# A nanobody interface with a lactococcin 972 family bacteriocin

The starting design was a 118-residue nanobody (VHH), modelled with its framework and all three CDRs against a Streptococcus bacteriocin of the lactococcin 972 family.

Target: MAVWVDGGQWNYGVGWSGNFGYSDYLHSTRSHTATVKDGNKFSKDRAEAEAWARASIFKFPPTGMEYFYGF

Starting design: QVQLVESGGGLVQPGGSLRLSCAASGFTISDYLMTWVRQAPGKGPEWIAVILDDGTYYRTDSTKGRFTISRDNAKNTLYLQMTSLKPEDTALYYCAKGLEHKRDSYYRGPGTQVTVSS

A model of the two together, with the target as the first chain:
């Protein structure tokens, strides 16, 4: 998925290789985060303005993950 | 060296069926995870299905079981059988070969267009 949300670009979903989930978020003026969650496990990245926050989890099957962005 | 070429797309009426093909060269498809991904105009890519070396497959819930990935190892060809097609299935459909353990490493073809319209 690729959506413009809360003033930033959010890209997320299952990757092209079919073995990972990702969440990438870019915001031009605010510090921000991206998160992928698989039950009680998660991957989170924080970035400053104008940099991508990029989180991913390698998982097979690549289903049942949740994706988030934030500040 | 590695090439993937999708075919079988076209214009189809709602409720119709299509079988997409992906001819692979430069590698043996049964040795890798192989996927179908689609991208509708103005939207991000959407993963559809993956097939493993042993033939086990998984697919996205969003297509409600209407699409099935398969392959013919003798022809080194991947397939996507689509049934009960709907206008929202209109997209460019790609097959892809991933490289394990690296999220940004994959090969894909140029895609085949599927248009579902009256």
């Amino acid at each position: 998925m690729a959506v413009w949300v809360d003033g930033g670009q959010w890209n997320y979903g299952v990757g092209w290789s079919g073995n990972f989930g990702y969440s990438d978020y870019l915001h031009s003026t605010r510090s921000h985060t991206a998160t992928v969650k698989d039950g009680n496990k998660f991957s989170k990245d924080r970035a400053e303005a104008e940099a991508w926050a990029r989180a991913s989890i390698f998982k097979f099957p690549p289903t049942g993950m949740e994706y988030f962005y934030g500040f | 060296q590695v090439q993937l070429v999708e075919s079988g797309g076209g214009l189809v009426q709602p409720g119709g069926s299509l079988r997409l093909s992906c001819a692979a060269s430069g590698f043996t498809i049964s040795d890798y995870l192989m996927t179908w991904v689609r991208q509708a105009p103005g939207k991000g890519p959407e993963w559809i299905a993956v097939i493993l070396d042993d033939g086990t497959y998984y697919r996205t819930d969003s297509t409600k079981g209407r699409f099935t990935i398969s392959r013919d190892n003798a022809k080194n060809t991947l397939y996507l059988q689509m049934t009960s097609l709907k206008p929202e299935d209109t997209a460019l459909y790609y097959c892809a070969k991933g490289l394990e353990h690296k999220r940004d490493s994959y090969y894909r073809g140029p895609g085949t267009q599927v248009t579902v319209s009256s």

Numbering is sequential along each chain and follows no antibody scheme. The binder's Val37, Pro45, Tyr94, Tyr106 and Arg108 surrounded target Trp16, while its Leu33, Val50, Leu52 and Tyr58 gathered around target Phe60. CDR3 reached across to the target strands carrying Phe20, Asp24 and Arg54. All structures and effects on binding were computed, not measured.

## Contacts across the CDRs

Trial 1 changed binder Thr35 to Phe, Tyr58 to Val and Arg103 to Asp. On the target, Thr35 had hydrogen-bonded to the Trp16 backbone and touched Ser17, Tyr58 had covered Phe60 and Pro61, and Arg103 had met Phe20 and Tyr22 while pairing with Asp24. Predicted engagement was greatly impaired, and no reliable pose emerged. Crowding at 35 or repulsion from target Asp24 could have contributed.

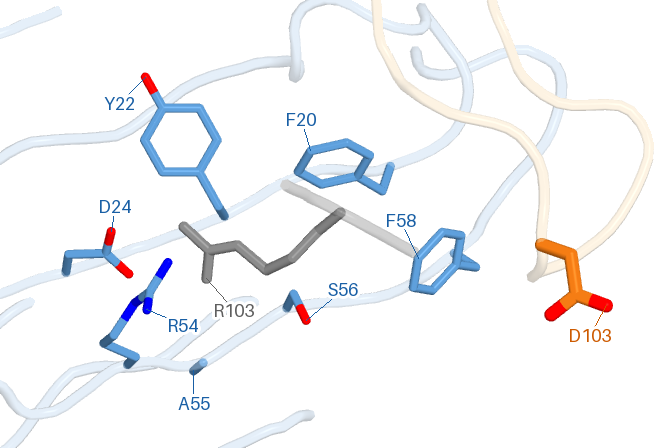
Arg103 to Asp on the earlier pose, near target Phe20, Tyr22, Asp24 and Arg54, with the old side chain gray, the new one orange and target residues blue. In every panel, a dashed line is a polar contact in that particular model; the discussion ignores those that don't recur across predictions.

Trial 2 changed Leu52 to Ile, Tyr58 to Trp and Asp104 to Glu. The first two had rested on target Phe60, and Asp104 had formed a salt bridge with target Arg54. The edits had essentially no predicted effect and were not kept. The hydrophobic contacts persisted while the salt bridge faded, suggesting that it was dispensable.

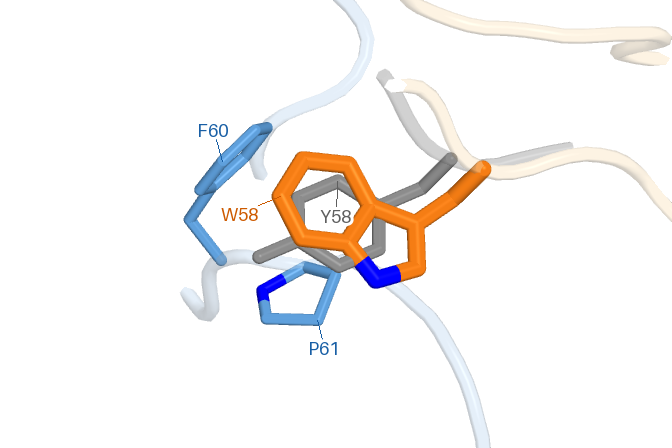
Tyr58 to Trp beside target Phe60 and Pro61.

Trial 3 changed Glu100, which had grazed target Asn19, to Arg. Predicted recognition improved over the start, making this the best design so far. Arg100 and its neighbour Leu99 gained backbone hydrogen bonds with target Asn19, while Val50 left target Phe60. The charge reversal may have helped by settling the loop, since no new salt bridge appeared.

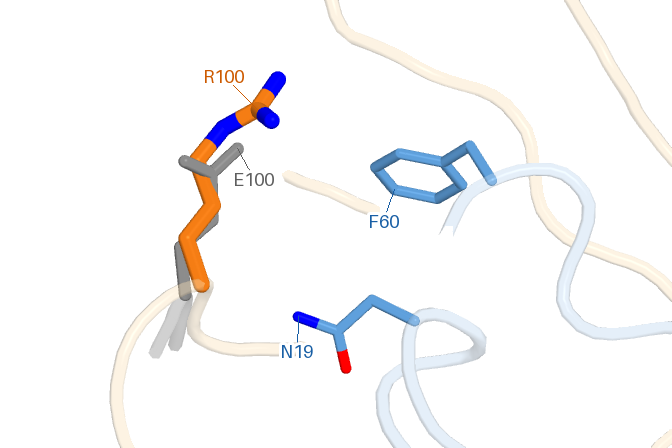
Glu100 to Arg near target Asn19 and Phe60.

Trial 4 changed Leu52 to Gly, Leu99 to Asn and Arg103 to Lys. On the target, Leu52 had touched Phe60, Leu99 had hydrogen-bonded to Ser17 and Asn19, and Arg103 had engaged Phe20, Tyr22 and Asp24. The edits raised predicted binding and were carried forward with Arg100. Gly52 largely released target Phe60, and Asn99 kept the Asn19 bond. Lys103 lay against target Phe20 and Phe58 and hydrogen-bonded to Ser56. Leaving the like charge of target Arg54 may have helped, though that edit was not isolated.

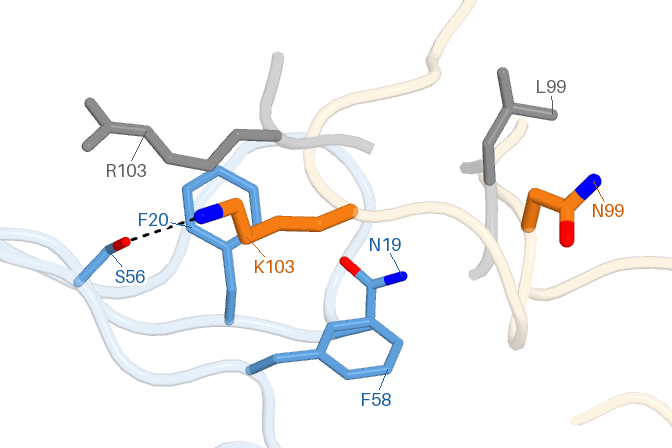
Arg103 to Lys and Leu99 to Asn near target Asn19, Phe20, Ser56 and Phe58, with the old binder laid onto the new pose.

## Around the target's Trp16 and Phe60 loops

Trial 5 changed Thr35 to Arg, Lys102 to His and Asp104 to Ile. These had contacted target Trp16, Asn19 and Phe20, respectively. Engagement was predicted to suffer badly, and the binder could not be placed with confidence. A long, charged residue may not have fitted against the target backbone at 35.

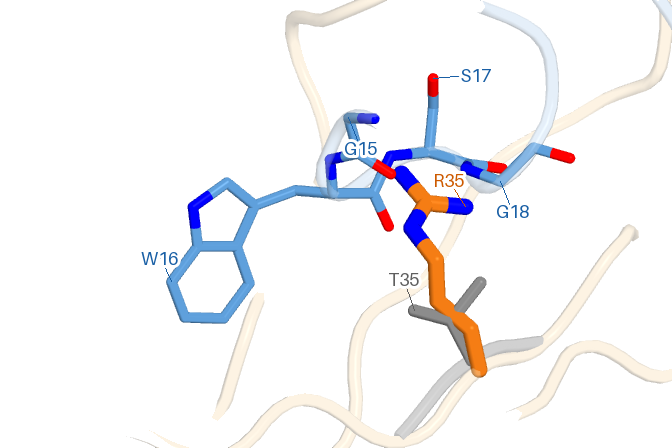
Thr35 to Arg on the earlier pose, beside target Gly15 through Gly18.

Trial 6 changed Gly52, scarcely in contact with target Phe60, back to Leu. The edit was computed to be unfavorable. Leucine regained the Phe60 contact and binder Thr35 and Trp47 added others, while Tyr106 lost target Ser17. These contacts did not readily explain the decline.

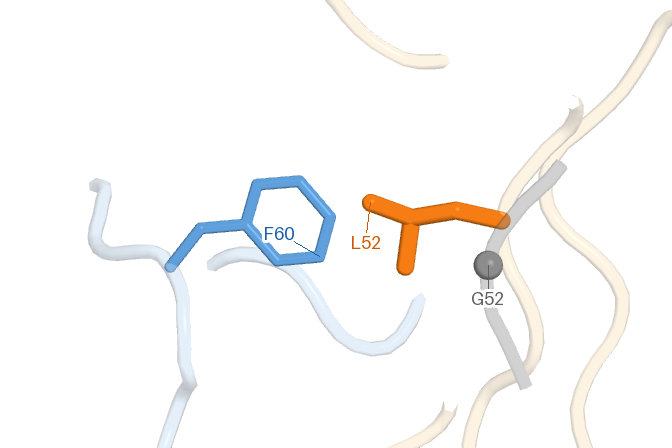
Gly52 to Leu beside target Phe60.

Trial 7 changed Val50 to Trp, His101 to Leu and Tyr106 to Val. On the target, Val50 had touched Phe60 and Pro62, His101 had brushed Phe58, and Tyr106 had covered Trp16 and Ser17. Predicted recognition was far poorer than in the best design so far, with no dependable pose. Excess bulk at 50 and the missing ring at 106 were both plausible causes.

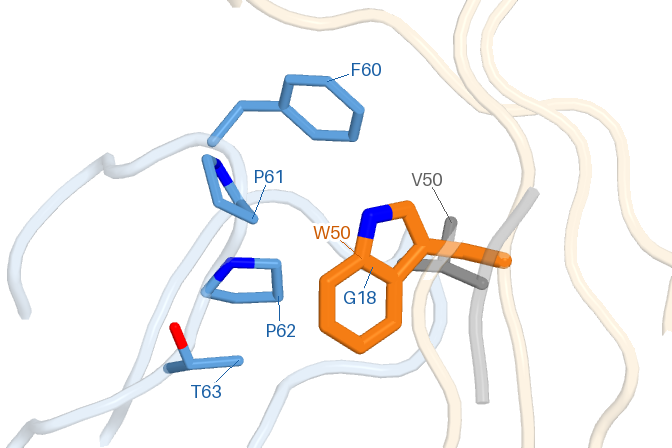
Val50 to Trp near target Gly18, Phe60 and Pro62.

Trial 8 changed Tyr58 to Arg, Arg100 to Tyr and Lys102 to His. Tyr58 and Arg100 had leaned on target Phe60, and Lys102 had made a backbone hydrogen bond with target Asn19. The edits sharply lowered predicted binding and left the pose uncertain. A charge at 58 may have suited the nonpolar patch poorly.

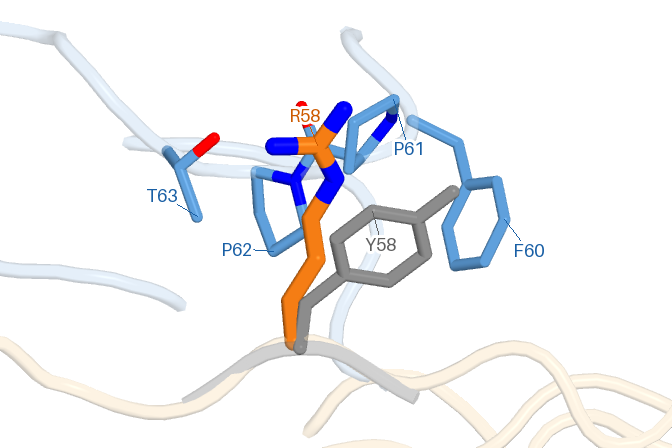
Tyr58 to Arg on the earlier pose, beside target Phe60 through Thr63.

Trial 9 changed only Thr35, the partner of the target's Trp16 backbone, to Tyr. Expected engagement was severely impaired, and no convincing complex formed. Threonine's short side chain probably placed a hydroxyl where a large ring had no room.

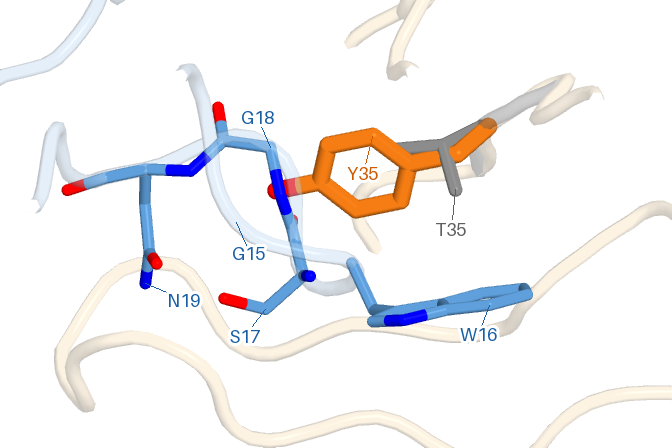
Thr35 to Tyr on the earlier pose, beside target Gly15 through Asn19.

Trial 10 changed Tyr58 to Ile, Arg100 to Leu and Tyr106 to Ile. The first two had contacted target Phe60, and Tyr106 target Trp16 and Ser17. The combination was predicted to be strongly unfavorable, with no reliable placement. Branched aliphatic groups may have been poor substitutes for flat rings against the target's aromatics.

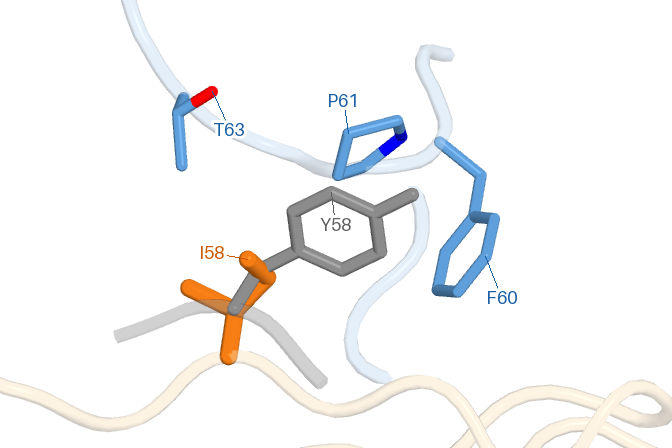
Tyr58 to Ile near target Phe60, Pro61 and Thr63.

Trial 11 changed Asp104, by then resting against target Phe20, to Arg. Predicted recognition was about equal to that of the best design so far, and Asp stayed. Arginine kept the Phe20 contact despite approaching target Arg54, suggesting that charge at 104 mattered little in this background.

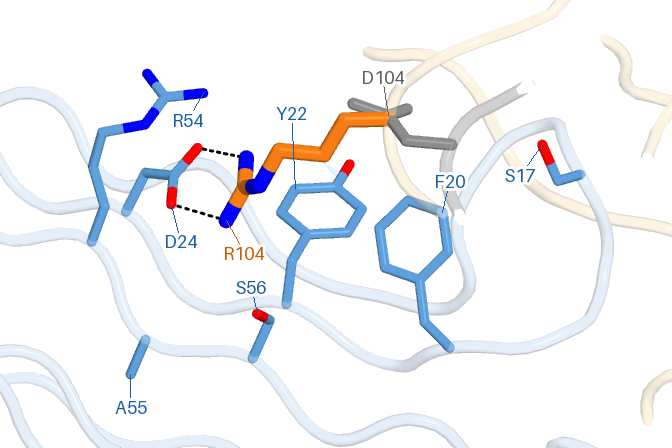
Asp104 to Arg near target Phe20, Asp24 and Arg54.

Trial 12 changed Val50, which had sat against target Phe60 and Pro62, to Ile. Here one added methylene greatly lowered predicted binding. Ile50 kept Phe60 but traded Pro62 for target Gly18. Binder Leu33 lost target Asn19, and Asp104 gained a backbone hydrogen bond with target Ser17. The site was perhaps too tight, although these shifts were modest for so large a drop.

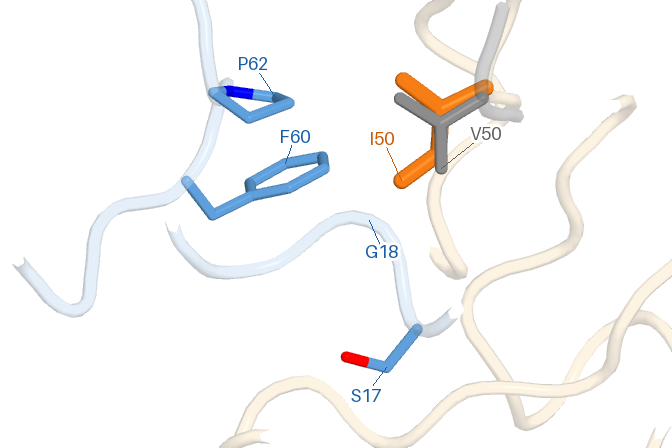
Val50 to Ile among target Ser17, Gly18, Phe60 and Pro62.

## CDR3 and the surface around target Phe20

Trial 13 changed Thr35 to Ile, Asp104 to Thr and Ser105 to Tyr. On the target, they had respectively bonded to Trp16, touched Phe20 and skimmed Ser17. Modelled engagement was much weaker, and the pose was unresolved. Isoleucine is branched like threonine but lacks its hydroxyl, so a lost hydrogen bond was one possible cause.

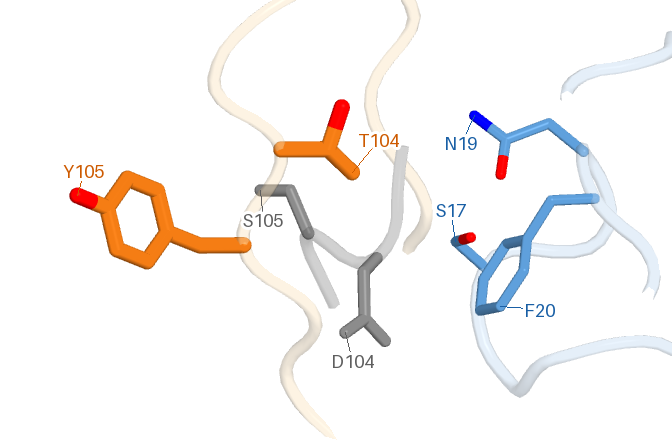
Ser105 to Tyr and Asp104 to Thr on the earlier pose, near target Ser17, Asn19 and Phe20.

Trial 14 changed Leu33 to Val, Thr35 to Ile and Lys103 to Ile. Their target partners had been Asn19 and Phe60 for Leu33, Trp16 for Thr35, and Phe20, Ser56 and Phe58 for Lys103. The prediction was highly unfavorable and gave no trustworthy pose. Removing two hydrogen-bonding side chains together may have been costly.

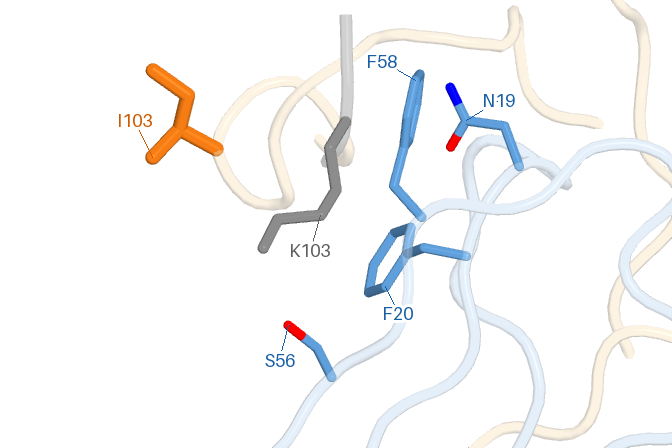
Lys103 to Ile on the earlier pose, near target Phe20, Ser56 and Phe58.

Trial 15 changed only Lys103, which had bonded to target Ser56 beside Phe20 and Phe58, to Leu. Predicted recognition was poorer than in the best design so far. Leucine retained just Phe20, which binder Asp104 no longer touched. The position seemed to need reach and a polar tip as well as hydrocarbon.

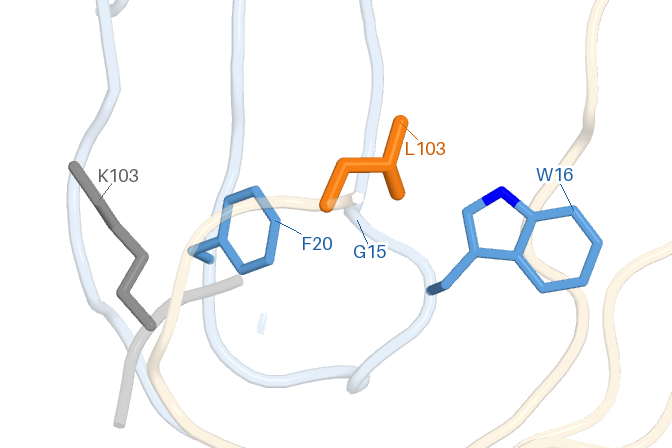
Lys103 to Leu near target Gly15, Trp16 and Phe20, with the old binder laid onto the new pose.

Trial 16 changed Arg100 to Gly, Lys102 to His and Lys103 to Pro. They had contacted target Phe60, Asn19 and the Phe20 patch, respectively. Computed binding fell steeply, without a settled pose. Flexible glycine and rigid proline could both have reshaped CDR3.

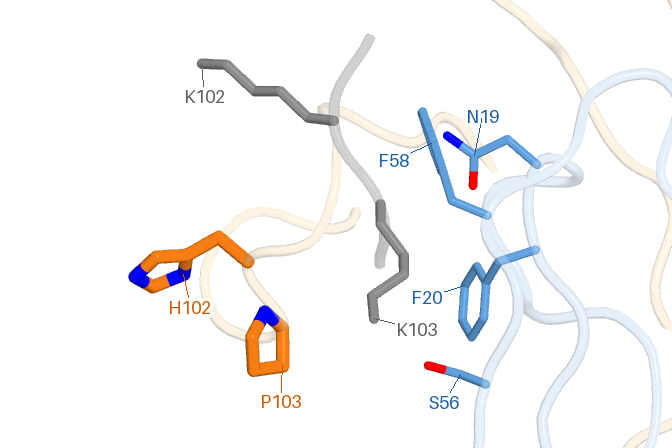
Lys103 to Pro and Lys102 to His on the earlier pose, near target Asn19, Phe20, Ser56 and Phe58.

Trial 17 changed Lys102 to Gln, Lys103 to Gln and Asp104 to Leu. Lys102 had bonded to target Asn19, and the others had shared target Phe20. Predicted engagement was heavily impaired. No pose was firm enough to show why, though neutralising three consecutive charges may have disturbed the loop.

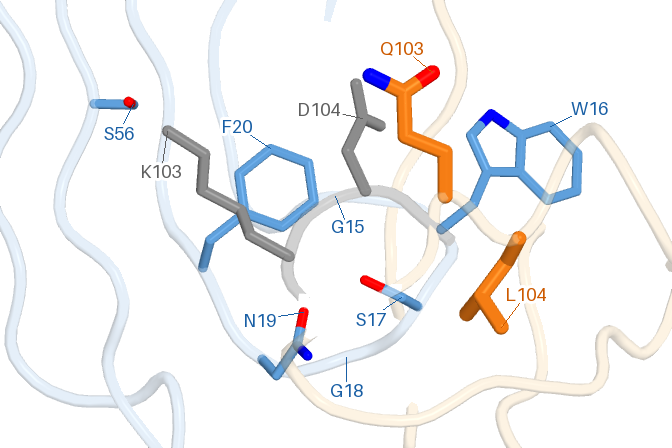
Lys103 to Gln and Asp104 to Leu on the earlier pose, near target Asn19, Phe20 and Ser56.

Trial 18 changed Arg100 to Leu, Ser105 to His and Tyr106 to Ser. On the target, Arg100 had touched Phe60, Ser105 had grazed Ser17, and Tyr106 had covered Trp16 and Ser17. The set was predicted to be unfavorable. Leu100 and Ser106 made no lasting target contact, while His105 reached target Trp16, perhaps partly replacing the lost ring.

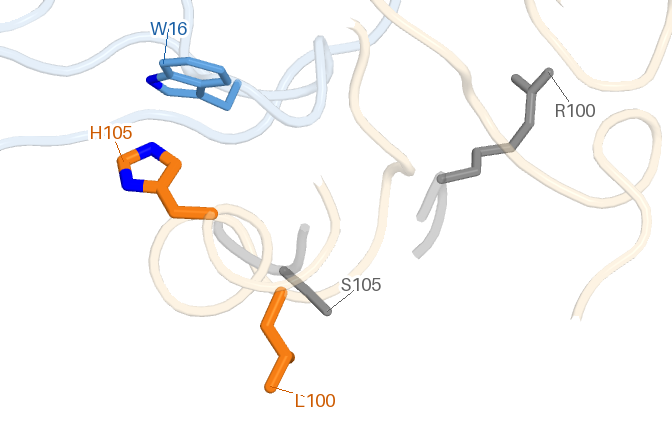
Arg100 to Leu and Ser105 to His with target Trp16, the old binder laid onto the new pose.

Trial 19 changed Gly52 to Leu, Lys102 to Asp and Lys103 to Arg. On the target, Gly52 had hardly reached Phe60, Lys102 had bonded to Asn19, and Lys103 had met Phe20, Ser56 and Phe58. Predicted recognition improved over the best design so far, and all three edits were kept. Leu52 covered target Phe60, Asp102 only brushed target Phe58, and Arg103 recovered target Tyr22 and the Asp24 salt bridge. Because Leu52 alone had been unfavorable, the gain probably depended on one or both CDR3 edits.

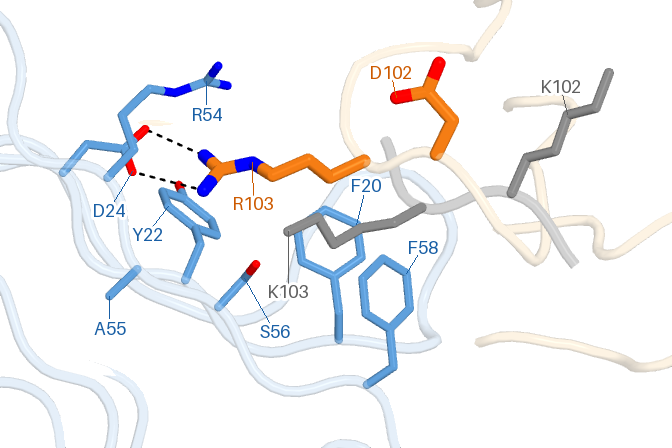
Lys103 to Arg and Lys102 to Asp near target Phe20, Tyr22, Asp24 and Phe58, with the old binder laid onto the new pose.

## The whole interface

The trial 19 variant was the best overall, with a confidently modelled interface and predicted binding far better than the start. Its net edits were Leu99 to Asn, Glu100 to Arg and Lys102 to Asp.

Final design: QVQLVESGGGLVQPGGSLRLSCAASGFTISDYLMTWVRQAPGKGPEWIAVILDDGTYYRTDSTKGRFTISRDNAKNTLYLQMTSLKPEDTALYYCAKGNRHDRDSYYRGPGTQVTVSS

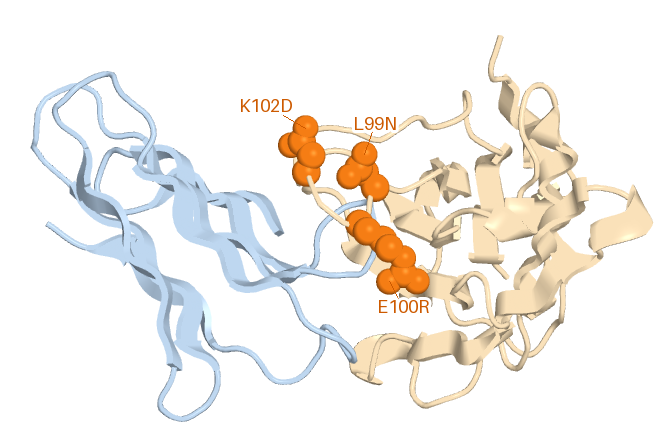
The final complex, with the target pale blue, the binder pale orange and side chains that differ from the start as orange spheres.

The predictions favored a binder that enclosed target Trp16 with framework side chains and Tyr106, and bonded to its backbone through the small, polar Thr35. Around the target's Phe60 loop, they favored a compact Val50 and an aromatic residue at 58, while the choice at 52 depended on context. In CDR3 they favored Arg over Glu at 100, backbone hydrogen bonds with target Asn19, and a long, positive side chain at 103 lying across target Phe20. Binder position 104 tolerated either charge.

The clearest things to avoid were extra bulk at binder positions 35 and 50 and a purely hydrophobic residue at 103. Losing the ring at 58 or 106 also went with weaker predicted binding, but was only tried alongside other edits.